The target is a response regulator transcription factor from Streptomyces, or possibly one domain of it. Its binding site is a mostly helical surface bordered by loops.

Target sequence: MTAPARPGGQLSDLETQVLRLSATGMTIAAIARALGSTPTAVQDARHRLMAKLGALNMTHAVHIGHGVGLLWRDCQGDRASYLRHLHRGEPTHVACRAANARHTAEQRAGLLA

Starting design, an 85-residue minibinder: SLKKKIMKILLKIYLKKAKKMSLEEMFEFAAFILSLYGSDINKEQMEDLMEVYEALKDSENPEKAKKEFLKFSKSNIKYSIKKLD

The predicted pose of the binder on its target:
Amino acid sequence: MTAPARPGGQLSDLETQVLRLSATGMTIAAIARALGSTPTAVQDARHRLMAKLGALNMTHAVHIGHGVGLLWRDCQGDRASYLRHLHRGEPTHVACRAANARHTAEQRAGLLA
Amino acid sequence: SLKKKIMKILLKIYLKKAKKMSLEEMFEFAAFILSLYGSDINKEQMEDLMEVYEALKDSENPEKAKKEFLKFSKSNIKYSIKKLD
């Protein structure tokens, strides 16, 4: 799934992290501690991501992220996520690239064995 | 609008007086500003204010906590004012 069209473009890395952590039920202060950031920076990221998603509040933003944003949050750090990124022409990430590299190495070892 | 103007005036007063307020007094003043006009946005902003206050009130560094709360509450109230448009 590609990100829906919206003013201001795609979510930043911070905005994505804040959305994902909010979806687990963490408070602003807990998110700030987890990210090595401040409550103000987290709040500002929440406001920006809400605007980008067209969300009325953070509960609505998490719902959008969950319902549509399982398509939106498309990296589980696994090979399937890596392939999905390639299909969509999106950046790949350290964890999903590593998972793909492990899979490739395992396939090559199996073929040679 | 008149609501926006009133909130802006109160925010200026809050920011000017905050240096001499305790963290609890800062929370109560900020909460008062957010409570003036009952909207769904102000309700969510109030919940966020309460959560951050609770996290900071027992901080090991009270002066840092006040500084962080001031920055948070300023941004929090400014968002509320913006959404009144």
């Amino acid at each position: 799934m590609t990100a829906p069209a919206r003013p201001g473009g795609q979510l930043s890395d911070l905005e994505t992290q804040v959305l994902r952590l909010s979806a687990t039920g963490m408070t602003i202060a807990a998110i700030a501690r987890a990210l090595g950031s401040t409550p103000t920076a987290v709040q500002d990221a929440r406001h920006r991501l809400m605007a980008k998603l067209g969300a009325l509040n953070m509960t609505h933003a998490v719902h959008i992220g969950h319902g549509v944003g399982l398509l939106w949050r498309d990296c589980q750090g696994d090979r399937a996520s890596y392939l999905r990124h390639l299909h969509r022409g999106e950046p790949t990430h350290v964890a999903c690239r590593a998972a793909n590299a492990r899979h490739t190495a395992e396939q090559r070892a199996g073929l040679l064995a | 609008s008149l609501k926006k103007k009133i909130m802006k005036i109160l925010l200026k007063i809050y920011l000017k007086k905050a240096k001499k307020m305790s963290l609890e007094e800062m929370f109560e003043f900020a909460a008062f500003i957010l409570s003036l006009y009952g909207s769904d946005i102000n309700k969510e902003q109030m919940e966020d204010l309460m959560e951050v206050y609770e996290a900071l009130k027992d901080s090991e560094n009270p002066e840092k906590a006040k500084k962080e709360f001031l920055k948070f509450s300023k941004s929090n109230i400014k968002y509320s004012i913006k959404k009144l448009d």

Every structure and binding effect described here is a computational prediction, not a measurement.

The binder meets the site with helices 3 and 4. Its V52 and F72 cover the target's nonpolar I28 and P39, its D48 forms a salt bridge with target R46, and its E51 rests against target T27. Binder E44 reaches the target's N57 and M58, and binder Y79 lies against target H47. This design is the first running best, and each candidate is made from the running best and compared with it.

Problem: Would F to M at position 72 hurt how this binder sticks to the target?

Solution: Yes, it is predicted to hurt. In helix 4, F72 fits against the target's I28, P39 and Q43, with backbone hydrogen bonding to T40 and Q43. With methionine, no reliable bound arrangement emerges, suggesting that a flexible chain cannot replace the broad, rigid ring.

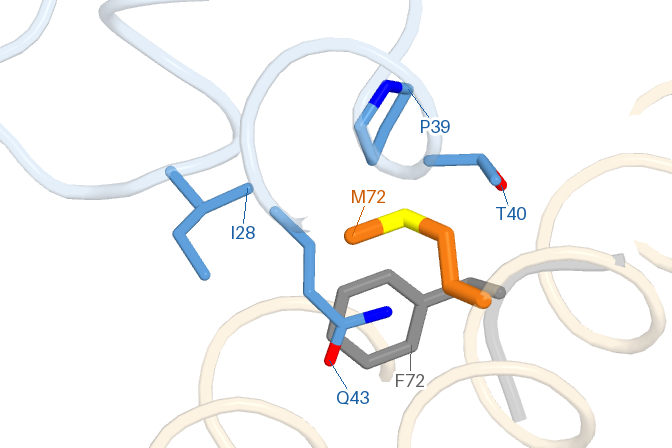
F to M at position 72, overlaid on the earlier pose, with the old side chain gray, the new one orange and target I28, P39, T40 and Q43 blue. In every panel, a dashed line is a polar contact in that particular model; some don't hold up in repeat predictions, and the text doesn't count them.

Problem: How would you characterise the impact of E to K at position 51 on the bound state?

Solution: The modelled bound state is destabilised. E51, in helix 3, leans on target T27, whereas the lysine candidate cannot be placed with confidence. A longer, positively charged side chain may suit this spot poorly.

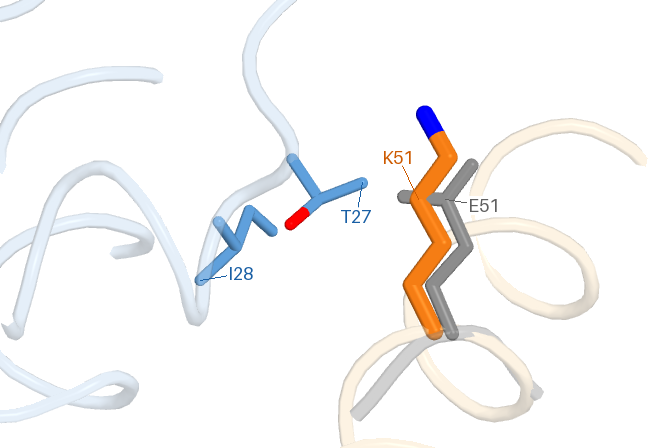
E to K at position 51, overlaid on the earlier pose beside target T27 and I28.

Problem: What is the impact on binding strength of M to L at position 26 with Y to N at position 79?

Solution: Predicted binding strength decreases. Binder M26, in helix 2, has no lasting contact with the target, while Y79, in helix 4, meets target H47. Losing that ring could matter, but the candidate's placement is uncertain and the mutations cannot be separated.

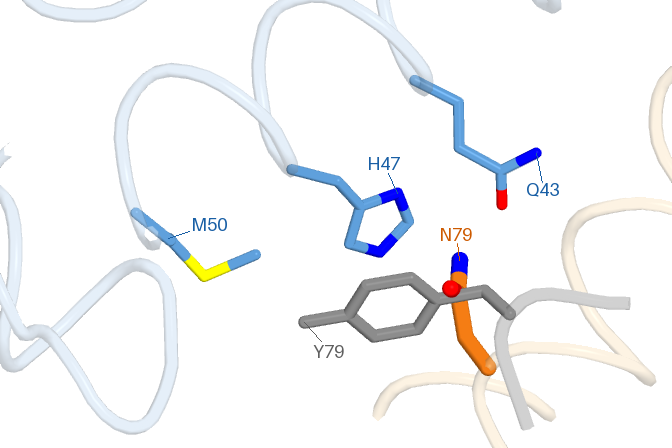
Y to N at position 79, with target Q43, H47 and M50.

Problem: Would E to Y at position 44, N to A at position 76 and Y to S at position 79 strengthen the binder's grip?

Solution: No, they are expected to weaken it. Beforehand, binder E44 hydrogen-bonds to the backbone of target M58, N76 hydrogen-bonds to target Q43, and Y79 covers target H47. Replacing all three leaves no convincing complex and no way to single out a cause.

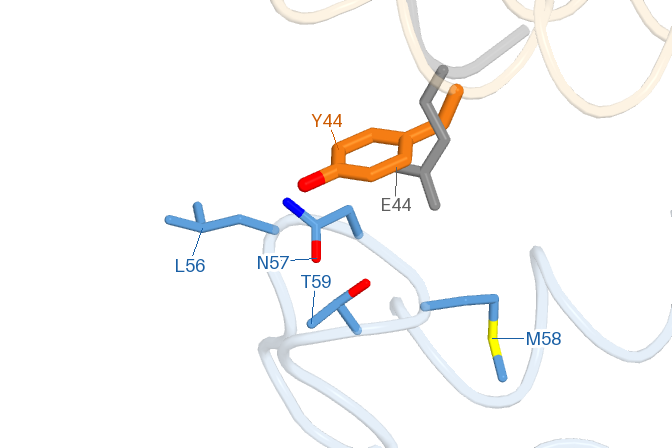
E to Y at position 44, overlaid on the earlier pose near target L56, N57, M58 and T59.

Problem: Would Q to L at position 45 hurt how the binder sticks?

Solution: No, the prediction shows no real effect, and Q45 stays. This helix 3 glutamine hydrogen-bonds to target H47, while leucine only grazes target Q43 and H47. Elsewhere, binder E68 gains contact with target T38, and F72 loses its backbone hydrogen bond to target Q43. The glutamine's bond appears dispensable.

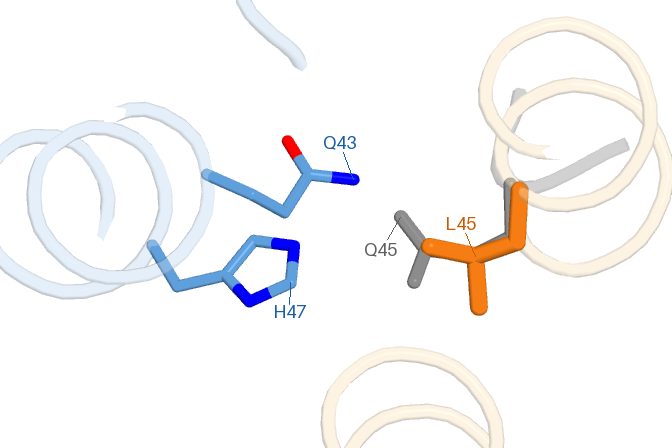
Q to L at position 45, with target Q43 and H47.

Problem: How is the bound state affected by D to N at position 48, K to Q at position 71 and Y to P at position 79?

Solution: It is predicted to be destabilised. Asparagine lacks the charge that pairs D48 with target R46, glutamine replaces a lysine lying against target T40, and proline removes the ring at target H47 and may distort helix 4. Any of these could explain why the candidate finds no dependable position.

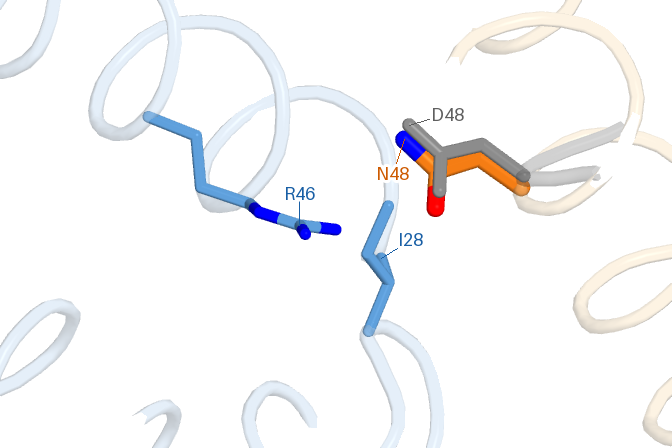
D to N at position 48, overlaid on the earlier pose beside target I28 and R46.

Problem: What does F to T at position 72 do to binding strength?

Solution: Computed binding strength decreases. A small, polar side chain replaces the ring over the target's I28, P39 and Q43, and the binding mode becomes uncertain. Together with the methionine result, this suggests that the patch favors a large aromatic surface.

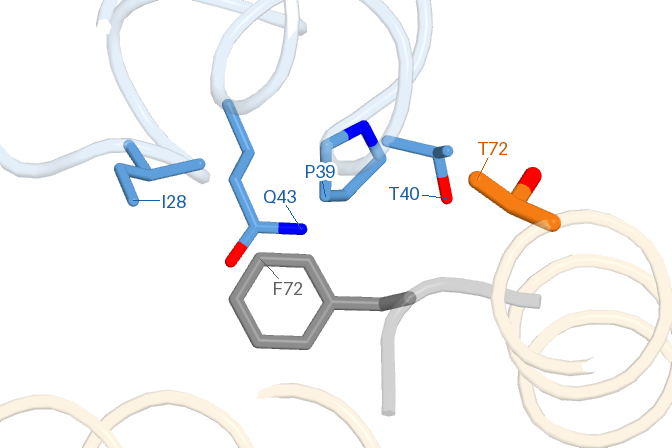
F to T at position 72, overlaid on the earlier pose with target I28, P39, T40 and Q43.

Problem: Would A to Y at position 55 and L to A at position 84 strengthen the grip?

Solution: Yes, predicted binding is far stronger, and the candidate becomes the running best with both mutations. In helix 3, A55 only brushes target A29, whereas tyrosine settles against target A29 and P39. Loop position 84 has no stable contact before or after. The ring's added coverage is the likelier explanation, though neither mutation is tested alone.

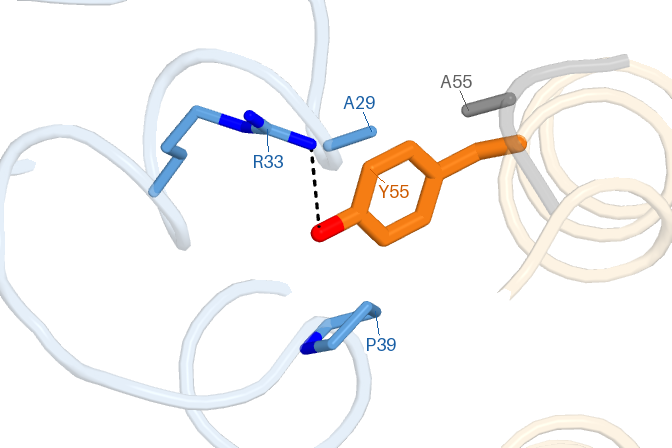
A to Y at position 55, with target A29, R33 and P39.

Problem: Would Q to F at position 45, E to D at position 51 and Y to N at position 79 hurt binding?

Solution: Yes, the combination is predicted to hurt. In the running best, Y79 lies against the target's H47 and M50, but asparagine merely skims its Q43 and H47. Position 45 loses its faint contacts, and binder E44 loses its bond to target M58. Meanwhile, D51 gains hydrogen bonds to the target backbone at I28 and A29, as does binder K83 at target L56. The losses seem to outweigh the gains.

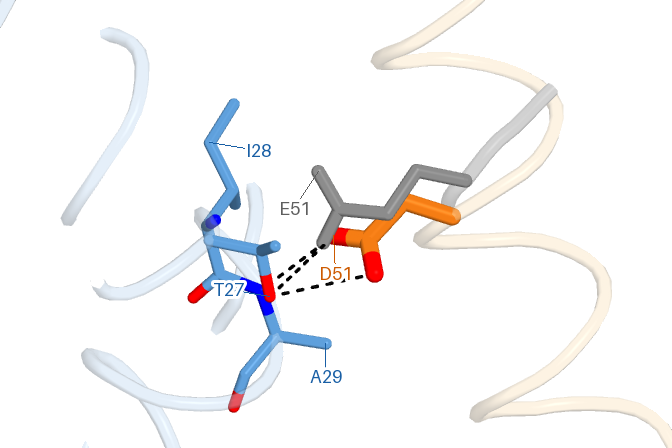
E to D at position 51, with target T27, I28 and A29.

Problem: How would you characterise the impact of D to Q at position 48 on the bound state?

Solution: The modelled bound state is greatly destabilised. From helix 3, D48 touches target I28 and pairs with target R46. Glutamine is neutral and longer, and it leaves the binder without a credible placement. This lone mutation points to the salt bridge as an anchor, although length may also matter.

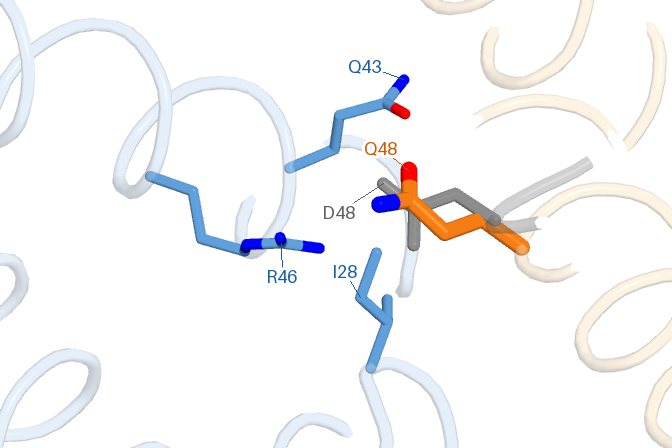
D to Q at position 48, with target I28, Q43 and R46.

Problem: What is the impact of Y to F at position 79 on binding strength?

Solution: Predicted binding strength is essentially unaffected, so the running best stands. Both rings lie against the target's H47 and M50, which suggests that the tyrosine hydroxyl adds little.

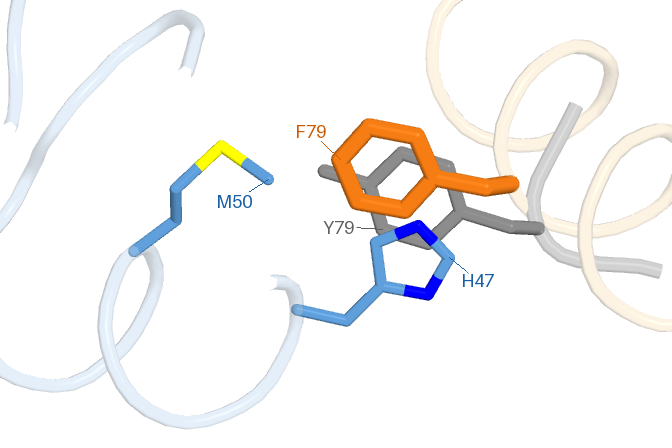
Y to F at position 79, with target H47 and M50.

Problem: Would E to H at position 51, E to A at position 68 and Y to L at position 79 tighten the grip?

Solution: No, the expected grip is far weaker. In the running best, E51 hydrogen-bonds to target T27, E68 in helix 4 touches target P39 and bonds to target T40, and Y79 covers target H47 and M50. Removing both acids and the ring leaves no trustworthy complex, and each mutation's share is unknown.

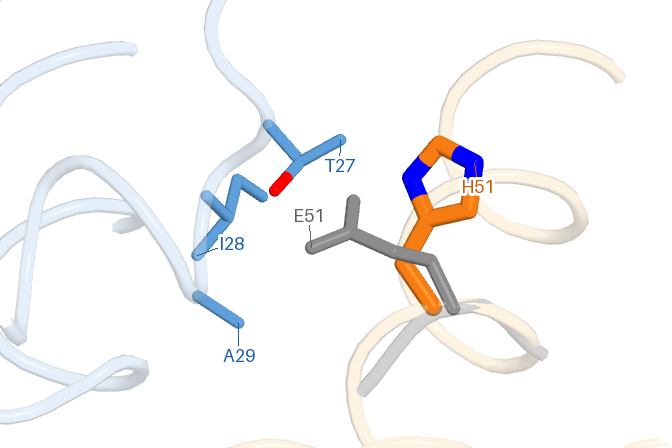
E to H at position 51, overlaid on the earlier pose near target T27, I28 and A29.

Problem: Would E to D at position 51, on its own, hurt how the binder sticks?

Solution: No, it is actually predicted to help, and D51 joins the running best. Aspartate keeps the contact and hydrogen bond with target T27 and adds hydrogen bonds to the backbone of target I28 and A29. The shorter chain probably positions its carboxylate well for the free backbone NH groups at the start of that helix. The earlier setback involving D51 therefore seems to come from its companion mutations.

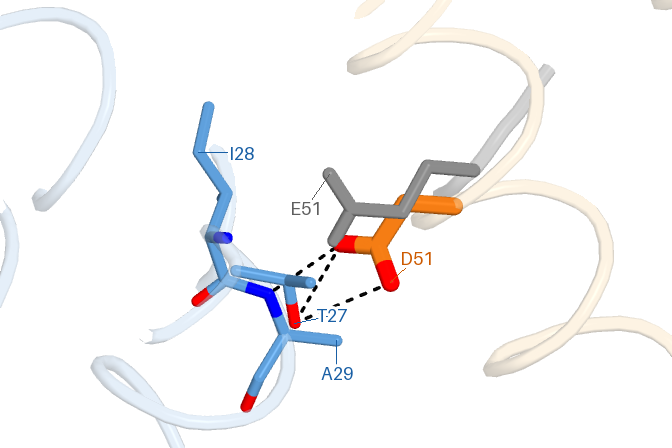
E to D at position 51, beside target T27, I28 and A29.

Problem: How does D to E at position 40 affect the bound state?

Solution: The computed bound state is about as stable as before, and the mutation is not kept. Neither acid engages the target consistently from this binder loop.

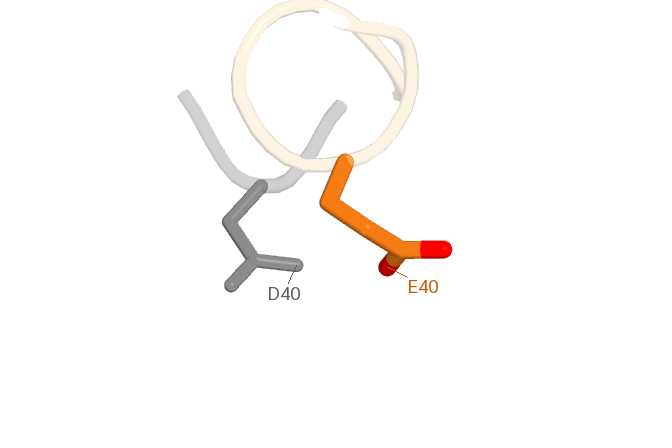
D to E at position 40, with no target residue near enough to draw.

Problem: What does L to Y at position 56 do to binding strength?

Solution: Predicted binding strength increases, making this the running best. Leucine in helix 3 has no lasting target contact, but tyrosine reaches target P39. Binder D51 also settles against target A29, while binder E68 loses its contact with target P39 and its hydrogen bonds to target T40. Covering the proline with a ring apparently more than repays that loss.

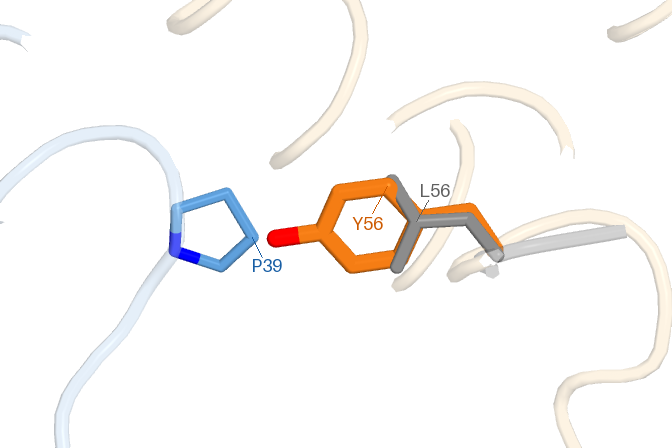
L to Y at position 56, with target P39.

Problem: Would D to E at position 40, M to E at position 50 and Y to F at position 79 strengthen the binder's grip?

Solution: Yes, modelled binding strengthens, and all three enter the running best. Binder position 40 gives up a glancing contact with target N57, binder position 50 in helix 3 holds no target contact either way, and F79 stays against target H47 and M50. These contacts do not explain the gain. The mutations at 40 and 79 are each neutral in earlier designs, but the one at 50 is never tested alone.

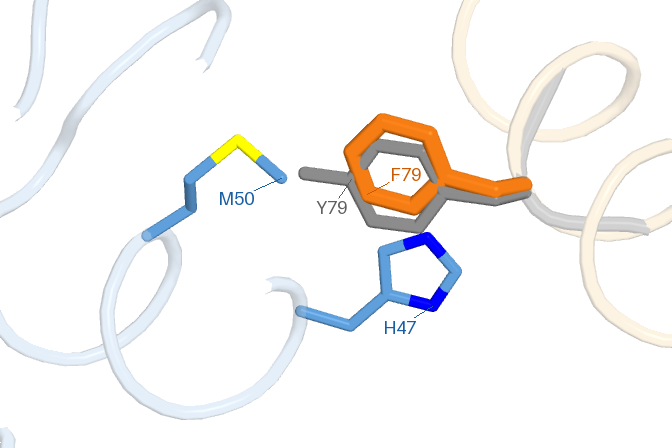
Y to F at position 79, beside target H47 and M50.

Problem: Would I to V at position 41 hurt how the binder sticks?

Solution: No, little effect is predicted, and I41 stays. Neither side chain makes a persistent target contact from this helix 3 position, so trimming a carbon plausibly matters little.

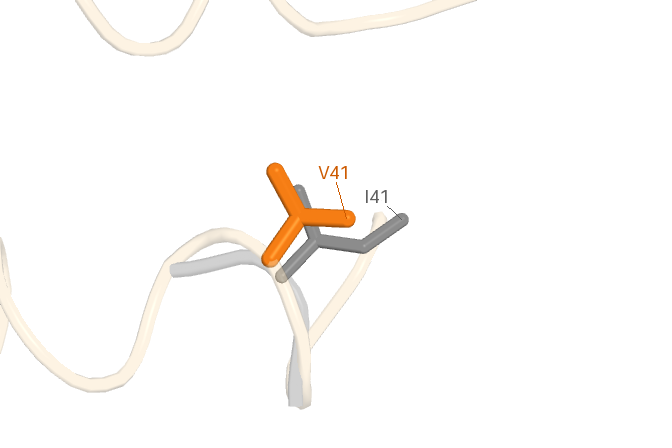
I to V at position 41, with no target residue near enough to draw.

The overall best design carries E40, E50, D51, Y55, Y56, F79 and A84, and is predicted to bind far better than the start.

Final sequence: SLKKKIMKILLKIYLKKAKKMSLEEMFEFAAFILSLYGSEINKEQMEDLEDVYEYYKDSENPEKAKKEFLKFSKSNIKFSIKKAD

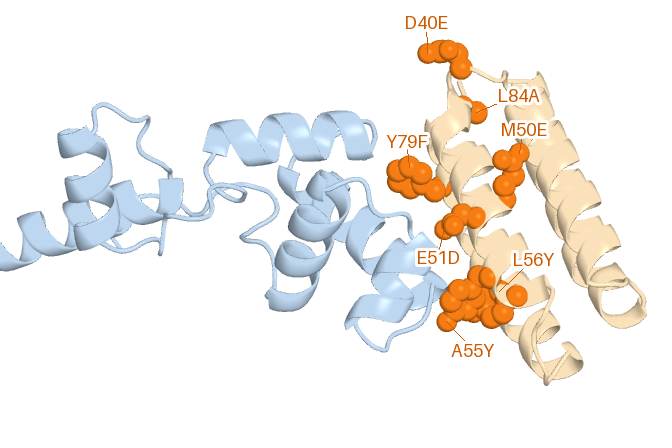
The final complex, with the target pale blue, the binder pale orange and side chains that differ from the start as orange spheres.

The predictions favor a binder that combines short acids with aromatic rings. Aspartate at 48 pairs with target R46, and aspartate at 51 bonds to target T27 and the backbone of target I28 and A29. Binder V52 and F72 cover the target's I28 and P39, while tyrosines at 55 and 56 add to the cover on P39, with Y55 also reaching target A29 and R33. At 79, either phenylalanine or tyrosine suits target H47 and M50. Binder E44 hydrogen-bonds to target M58 and T59, and N76 to target Q43, though neither is tested alone.

The predictions argue against glutamine at 48, lysine at 51, and methionine or threonine at 72. Keeping a ring at 79 also looks prudent, since every candidate without one is predicted to bind worse, although each carries other mutations too.